# Mutating a nanobody against a methyltransferase DNA-binding domain

A phenylalanine sits on a helix lined with glutamates, a greasy ring among negative charges. It marks the site studied here on our target, a Bacteroidota protein containing a methylated-DNA-[protein]-cysteine S-methyltransferase DNA-binding domain.

Target sequence: MIPRNPTEAQRNFFQEVHEVVRLVPAGRVTTYGAIAHYLGARHGARMVGWAMMAAHTADGYVPAHRVINRNGQLTGRLHFATPTAMQEALEAEGVRVIEDEVQEFKRLFWDPTAELE

Starting nanobody: EVQLVESGGGLVQAGGSLRLSCAASGFTFSRRAMYWYRQAPGKQRVVVASISLSGRTSYSNSVKGRFTISRDNAKNTVYLQMNSLKPEDTAVYYCARINYGDDGVTMHWGQGTQVTVSS

Modelled complex:
């Protein structure tokens, strides 16, 4: 369920998600669930998904292409300007994508809980 | 048991300055954005300033150029430096962070500190 009119707390949450995503290095990927876990948002992966939809209209750059699902799939791709824009952005950073799935996902995975101290 | 404890409020004449502090405990402070809100008499509680985990700041239009939010992660403390105070800045000031629950997100507030600006 996508919120029609997010509360102030939800908008603040979106901004906090965007700050974490800005820290994901080029050539690495993270997941909705990993971001949610880092922020202490139990069962919050759906809300991170909503934040990533908002990332395309956020103030300042958010590398939304680096956020994928737990199976390495580009489930957010339809929120980009074209159907291939997410894959193209990942490939420009050296991340291979085949049939909407990031290759070598385990190696490229960036877990904010492990990486941000 | 998240705790946010504000201090530094008081009575000050217009044009004066105050520095508010918020001591935080019960969570990993450096991983969280922190917020200052205020509630004037008869009004809704509104955001004044925010600071992200990386130190990026944001301000309401009514306080830009006069207020500065900062954080000291070593002391688990967020600050609000308030300069050029006006009577309309009179409010209870609250330190806040996001509270993550099973049903979504809300804001967690401290107890507040009163700021009164006299002409």
């Amino acid at each position: 369920m996508i919120p029609r009119n997010p509360t102030e707390a939800q908008r603040n949450f979106f901004q906090e998600v965007h700050e974490v995503v800005r820290l994901v290095p080029a050539g690495r990927v993270t997941t909705y669930g990993a971001i949610a876990h880092y922020l202490g948002a139990r069962h919050g992966a759906r809300m991170v998904g909503w934040a990533m939809m908002a990332a395309h209209t956020a103030d300042g750059y958010v590398p939304a292409h680096r956020v994928i699902n737990r199976n390495g799939q580009l489930t957010g791709r339809l929120h980009f300007a074209t159907p291939t824009a997410m894959q193209e952005a990942l490939e420009a950073e050296g991340v291979r994508v085949i049939e909407d799935e990031v290759q070598e996902f385990k190696r490229l995975f960036w877990d904010p809980t492990a990486e941000l101290e | 048991e998240v705790q946010l404890v504000e201090s530094g409020g008081g009575l000050v004449q217009a044009g004066g300055s105050l520095r508010l502090s918020c001591a935080a405990s019960g969570f990993t402070f450096s991983r969280r954005a922190m917020y200052w809100y205020r509630q004037a008499p008869g009004k809704q509680r509104v955001v004044v300033a925010s600071i992200s985990l990386s130190g990026r700041t944001s301000y309401s239009n009514s306080v830009k150029g006069r207020f500065t939010i900062s954080r000291d992660n070593a002391k688990n403390t967020v600050y609000l430096q308030m300069n050029s105070l006006k009577p309309e800045d009179t409010a209870v000031y609250y330190c806040a962070r996001i509270n993550y629950g099973d049903d979504g997100v809300t804001m967690h507030w401290g107890q507040g500190t009163q700021v009164t600006v006299s002409s």

That phenylalanine is the target's F13, and the glutamates are E8, E16 and E19. Numbering is sequential along each chain rather than by an antibody scheme, and every mutation is in the binder. All structures and binding changes are computed predictions, unconfirmed by measurement. Each variant is compared with the baseline, the best design so far.

## A33R/V105Y

Problem: Classify A33R/V105Y by predicted affinity: enhancing, reducing or neutral.

Solution: Strongly reducing, in the prediction. In the baseline, A33 in CDR1 rests against target E16, and V105 in CDR3 against target A9, Q10, F13 and M47. The variant cannot be placed reliably. Either larger side chain might crowd the interface.

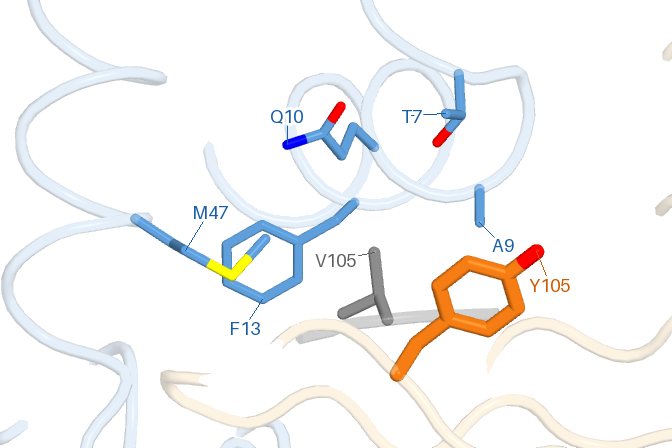
V105Y near target A9, Q10, F13 and M47, with the old side chain gray, the new one orange and target residues blue. Here and below, any dashes link polar atoms that lie close in one sampled model; the text follows the consensus of the predictions, so the two can differ.

## M107W

Problem: Which way does predicted affinity move with M107W?

Solution: Upward, and this becomes the baseline. M107 in CDR3 lies against target A9 and N12. Tryptophan keeps both and reaches E8, probably because its broad ring covers more of the helix. Nearby, the binder's Y35 switches its hydrogen bond from target E16 to N12, while its Y37 loses one to N12.

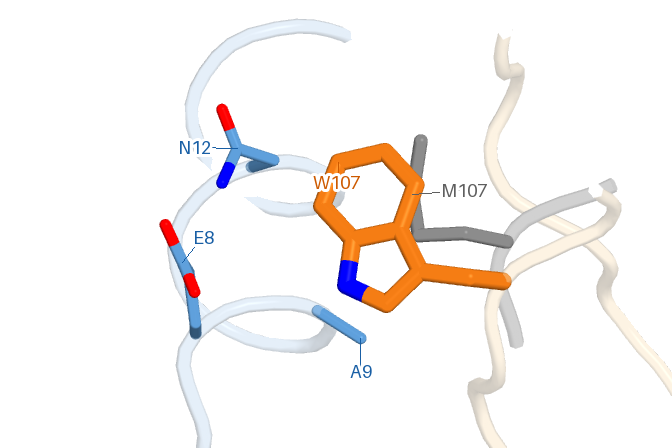
M107W beside target E8, A9 and N12.

## R31V

Problem: Could R31V give the binder a tighter hold?

Solution: No, a much looser hold is predicted. R31 in CDR1 leans on target Y38, hydrogen-bonds to its backbone and forms a salt bridge with target E117. Valine offers neither the reach nor the charge, which may explain why no dependable complex emerges.

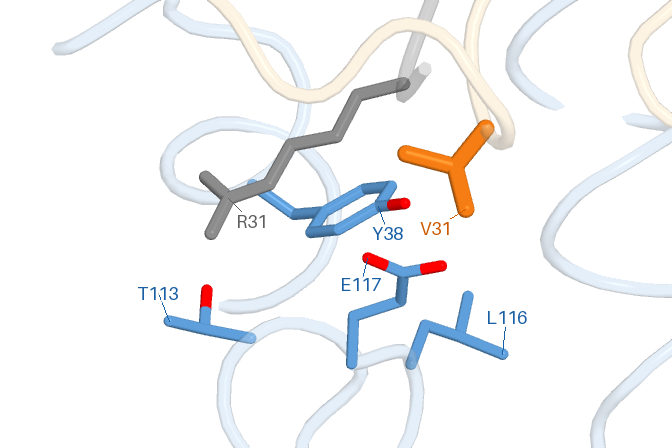
R31V with target Y38, T113, L116 and E117.

## R56A/Y100R

Problem: True or false: relative to the baseline, R56A/Y100R would favor binding.

Solution: False; it is predicted to disfavor binding heavily. R56 in CDR2 pairs with target E19, while Y100 in CDR3 touches target F13 and A41 and hydrogen-bonds to E16. The variant's placement is uncertain, and this pair alone cannot apportion the blame.

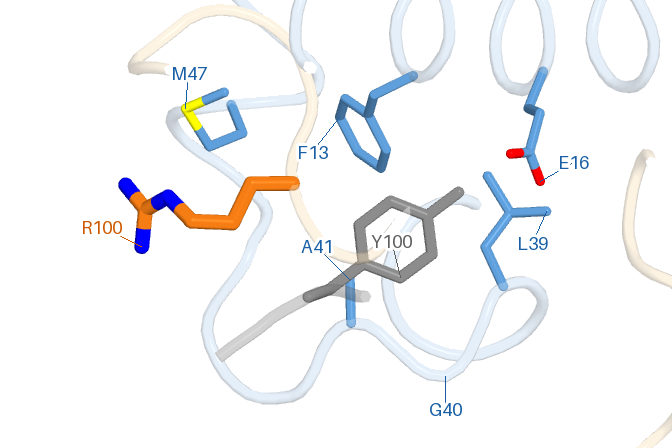
Y100R overlaid on the baseline pose, near target F13, E16 and A41.

## G104T

Problem: Is G104T expected to be affinity-enhancing, affinity-reducing or neutral?

Solution: About neutral, so the baseline keeps glycine. Neither residue makes a lasting target contact from this CDR3 position.

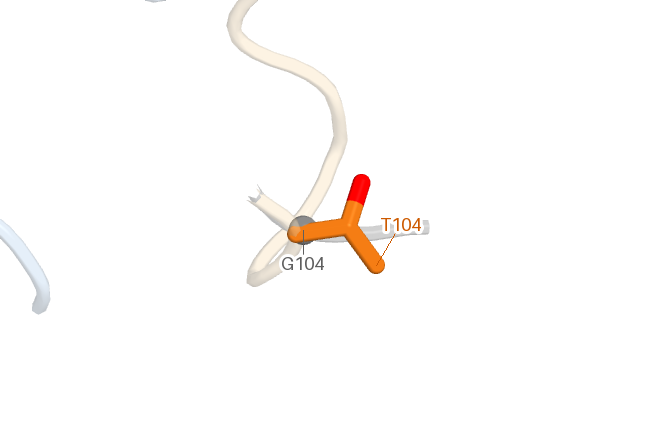
G104T, with no target residue close enough to draw.

## Y35N

Problem: In which direction does Y35N send the computed affinity?

Solution: Sharply downward. Y35 in CDR1 presses against target N12 and hydrogen-bonds to it. Asparagine is also polar but probably too short to do the same, and the model finds no convincing arrangement.

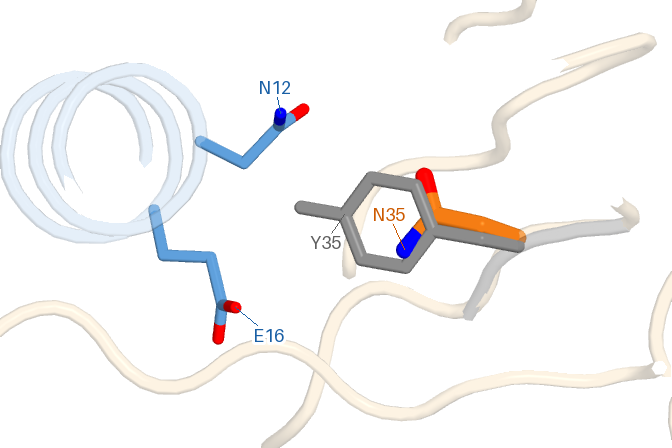
Y35N overlaid on the baseline pose, beside target N12 and E16.

## R31E/A33R

Problem: Could R31E/A33R tighten the hold?

Solution: No, the modelled hold is far looser. In the baseline, R31 engages target Y38 and E117, and A33 sits against target E16, bonding to it through the backbone. Glutamate might repel E117 and arginine might not fit, but without a trustworthy structure both are guesses.

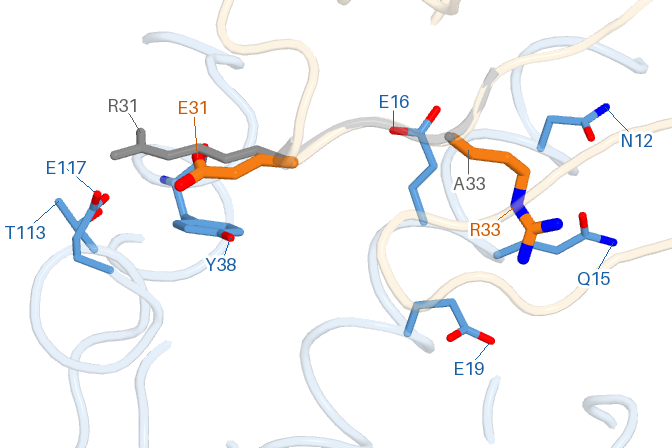
R31E/A33R overlaid on the baseline pose, near target E16, Y38 and E117.

## L53V/S54A

Problem: True or false: L53V/S54A would improve binding over the baseline.

Solution: False; predicted binding is much weaker. In CDR2, L53 covers target E19 and V20, and S54 hydrogen-bonds to E19. Valine only grazes target Y38, and alanine finds no steady partner. Trimming both seems to cost the loop its purchase.

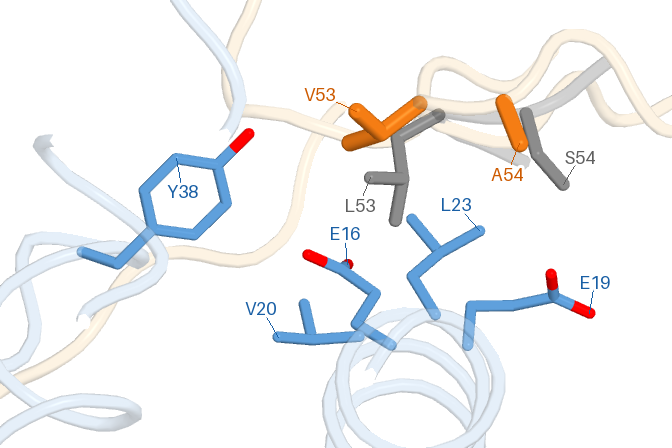
L53V/S54A with target E19, V20, L23 and Y38.

## Y100R

Problem: Classify Y100R alone as enhancing, reducing or neutral for predicted affinity.

Solution: Strongly reducing, even with the binder's R56 intact. Tyrosine's ring rests on target F13 and A41, a nonpolar patch that probably suits a charged group poorly. The arginine variant has no reliable bound structure.

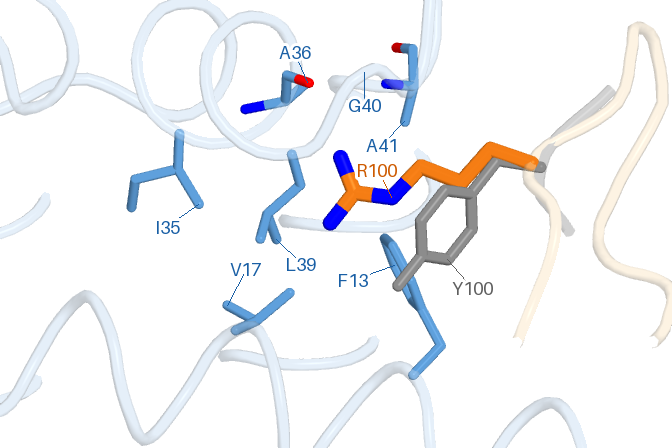
Y100R overlaid on the baseline pose, among target F13, L39, G40 and A41.

## S54I/G104T

Problem: Where does predicted affinity go with S54I/G104T?

Solution: Upward, and both mutations join the baseline. Position 54 trades its hydrogen bond with target E19 for hydrophobic contact with target L23. T104 brushes target M47, and the binder's D103 gains a salt bridge to target R46. Since G104T alone is neutral, S54I is the likelier contributor, though the two may cooperate.

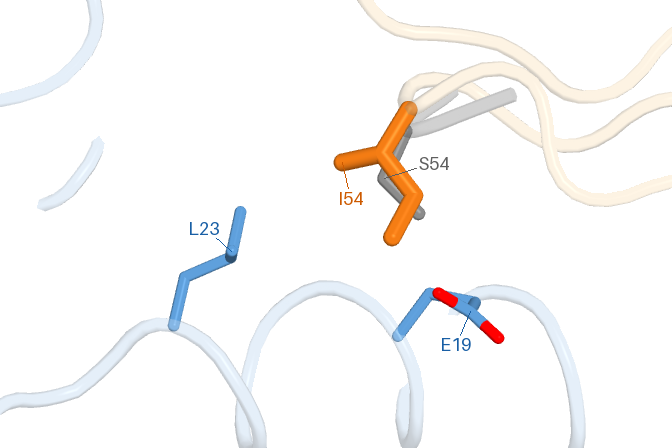
S54I beside target E19 and L23.

## S52H

Problem: Might S52H give a firmer grip?

Solution: No, a looser grip is predicted. Serine and histidine both touch target E19 from CDR2. The binder's A33 loses its backbone hydrogen bond to target E16, but its Y35 and Y100 gain bonds there, so the contacts do not clearly explain the drop.

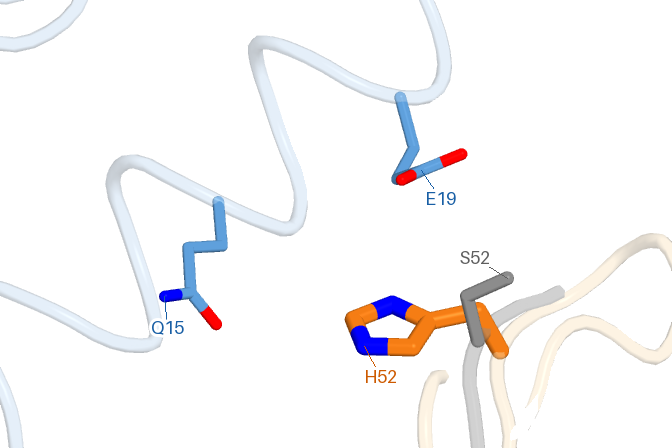
S52H beside target Q15 and E19.

## R32H

Problem: True or false: R32H would favor binding.

Solution: False; computed binding falls steeply. R32 in CDR1 forms a salt bridge with target E16 and lies against target L39. Histidine, shorter and mostly uncharged, hydrogen-bonds to the L39 backbone instead. The binder's A33 also loses its backbone bond to E16, so weaker anchoring there is a plausible cause.

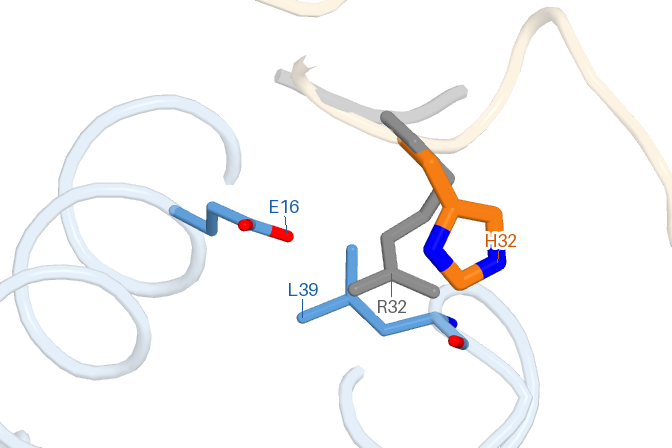
R32H with target E16 and L39.

## L53I

Problem: Does L53I enhance, reduce or preserve predicted affinity?

Solution: It reduces it. In this baseline, leucine nestles against target E19 and Y38, whereas isoleucine only skims target V20, L23 and Y38. Backbone hydrogen bonds involving the binder's R31 and A33 also disappear. Branching next to the backbone, as valine also does, may fit poorly here.

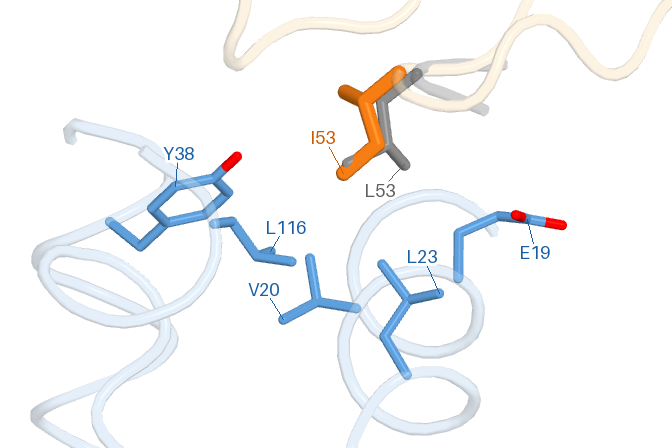
L53I among target E19, V20, L23 and Y38.

## Y100M

Problem: Which way does Y100M shift the modelled affinity?

Solution: Upward, and the baseline takes methionine. Y100 at this stage contacts target F13, M47 and the L39 to A41 stretch, hydrogen-bonding to that stretch's backbone. Methionine keeps only the packing against F13, L39 and A41. The contacts alone do not explain the gain; perhaps a flexible, nonpolar chain settles in more easily.

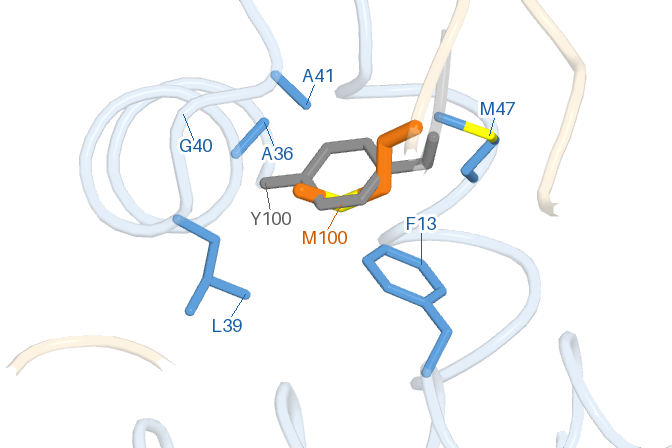
Y100M among target F13, L39, G40, A41 and M47.

## A33D

Problem: Could A33D strengthen the hold?

Solution: No, the expected hold is far weaker. Alanine sits directly against target E16, so aspartate would add bulk and put two negative charges together. That may be why the variant has no credible docked position.

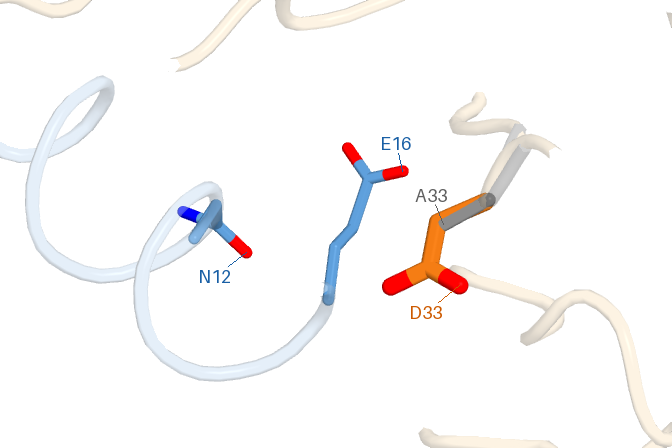
A33D overlaid on the baseline pose, beside target N12 and E16.

## A33S/I98L

Problem: True or false: A33S/I98L would favor binding over the baseline.

Solution: False; predicted binding is about the same, and the baseline stands. Serine preserves alanine's contacts with target E16, and leucine in CDR3 meets target A9, N12 and F13 as isoleucine does. The binder's Y35 loses its bond to target N12, and its W107 loses touch with target E8, at no evident net cost.

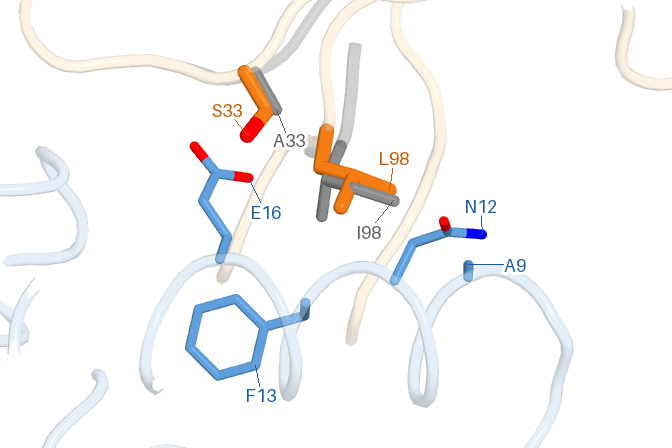
A33S/I98L with target A9, N12, F13 and E16.

## What this target wants

The best design carries S54I/Y100M/G104T/W107 in place of the starting residues, the last from M107W, and is predicted to bind far better than the start.

Final sequence: EVQLVESGGGLVQAGGSLRLSCAASGFTFSRRAMYWYRQAPGKQRVVVASISLIGRTSYSNSVKGRFTISRDNAKNTVYLQMNSLKPEDTAVYYCARINMGDDTVTWHWGQGTQVTVSS

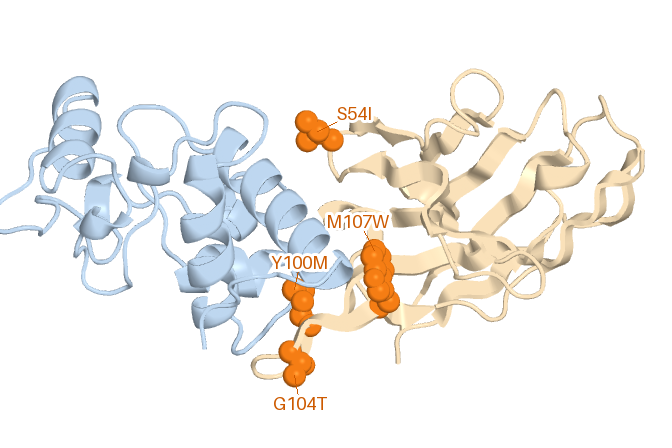
The final complex, with the target pale blue, the binder pale orange and side chains that differ from the start as orange spheres.

The predictions favor nonpolar side chains around target F13, supplied by the binder's I98, M100 and V105, with a broad ring at 107 over target E8, A9 and N12. In CDR2 they favor leucine at 53 and, alongside T104, isoleucine at 54.

Polar contacts complete the modelled interface. The binder's R32 and R56 pair with target E16 and E19, and its D103 with target R46. Its R31 reaches the backbone of target Y38, while its Y35 and Y37 hydrogen-bond to target N12 and E8.

The predictions also favor a small, uncharged residue at binder position 33. They argue against shortening R31, R32 or Y35, and against histidine at 52, isoleucine at 53 or arginine at 100.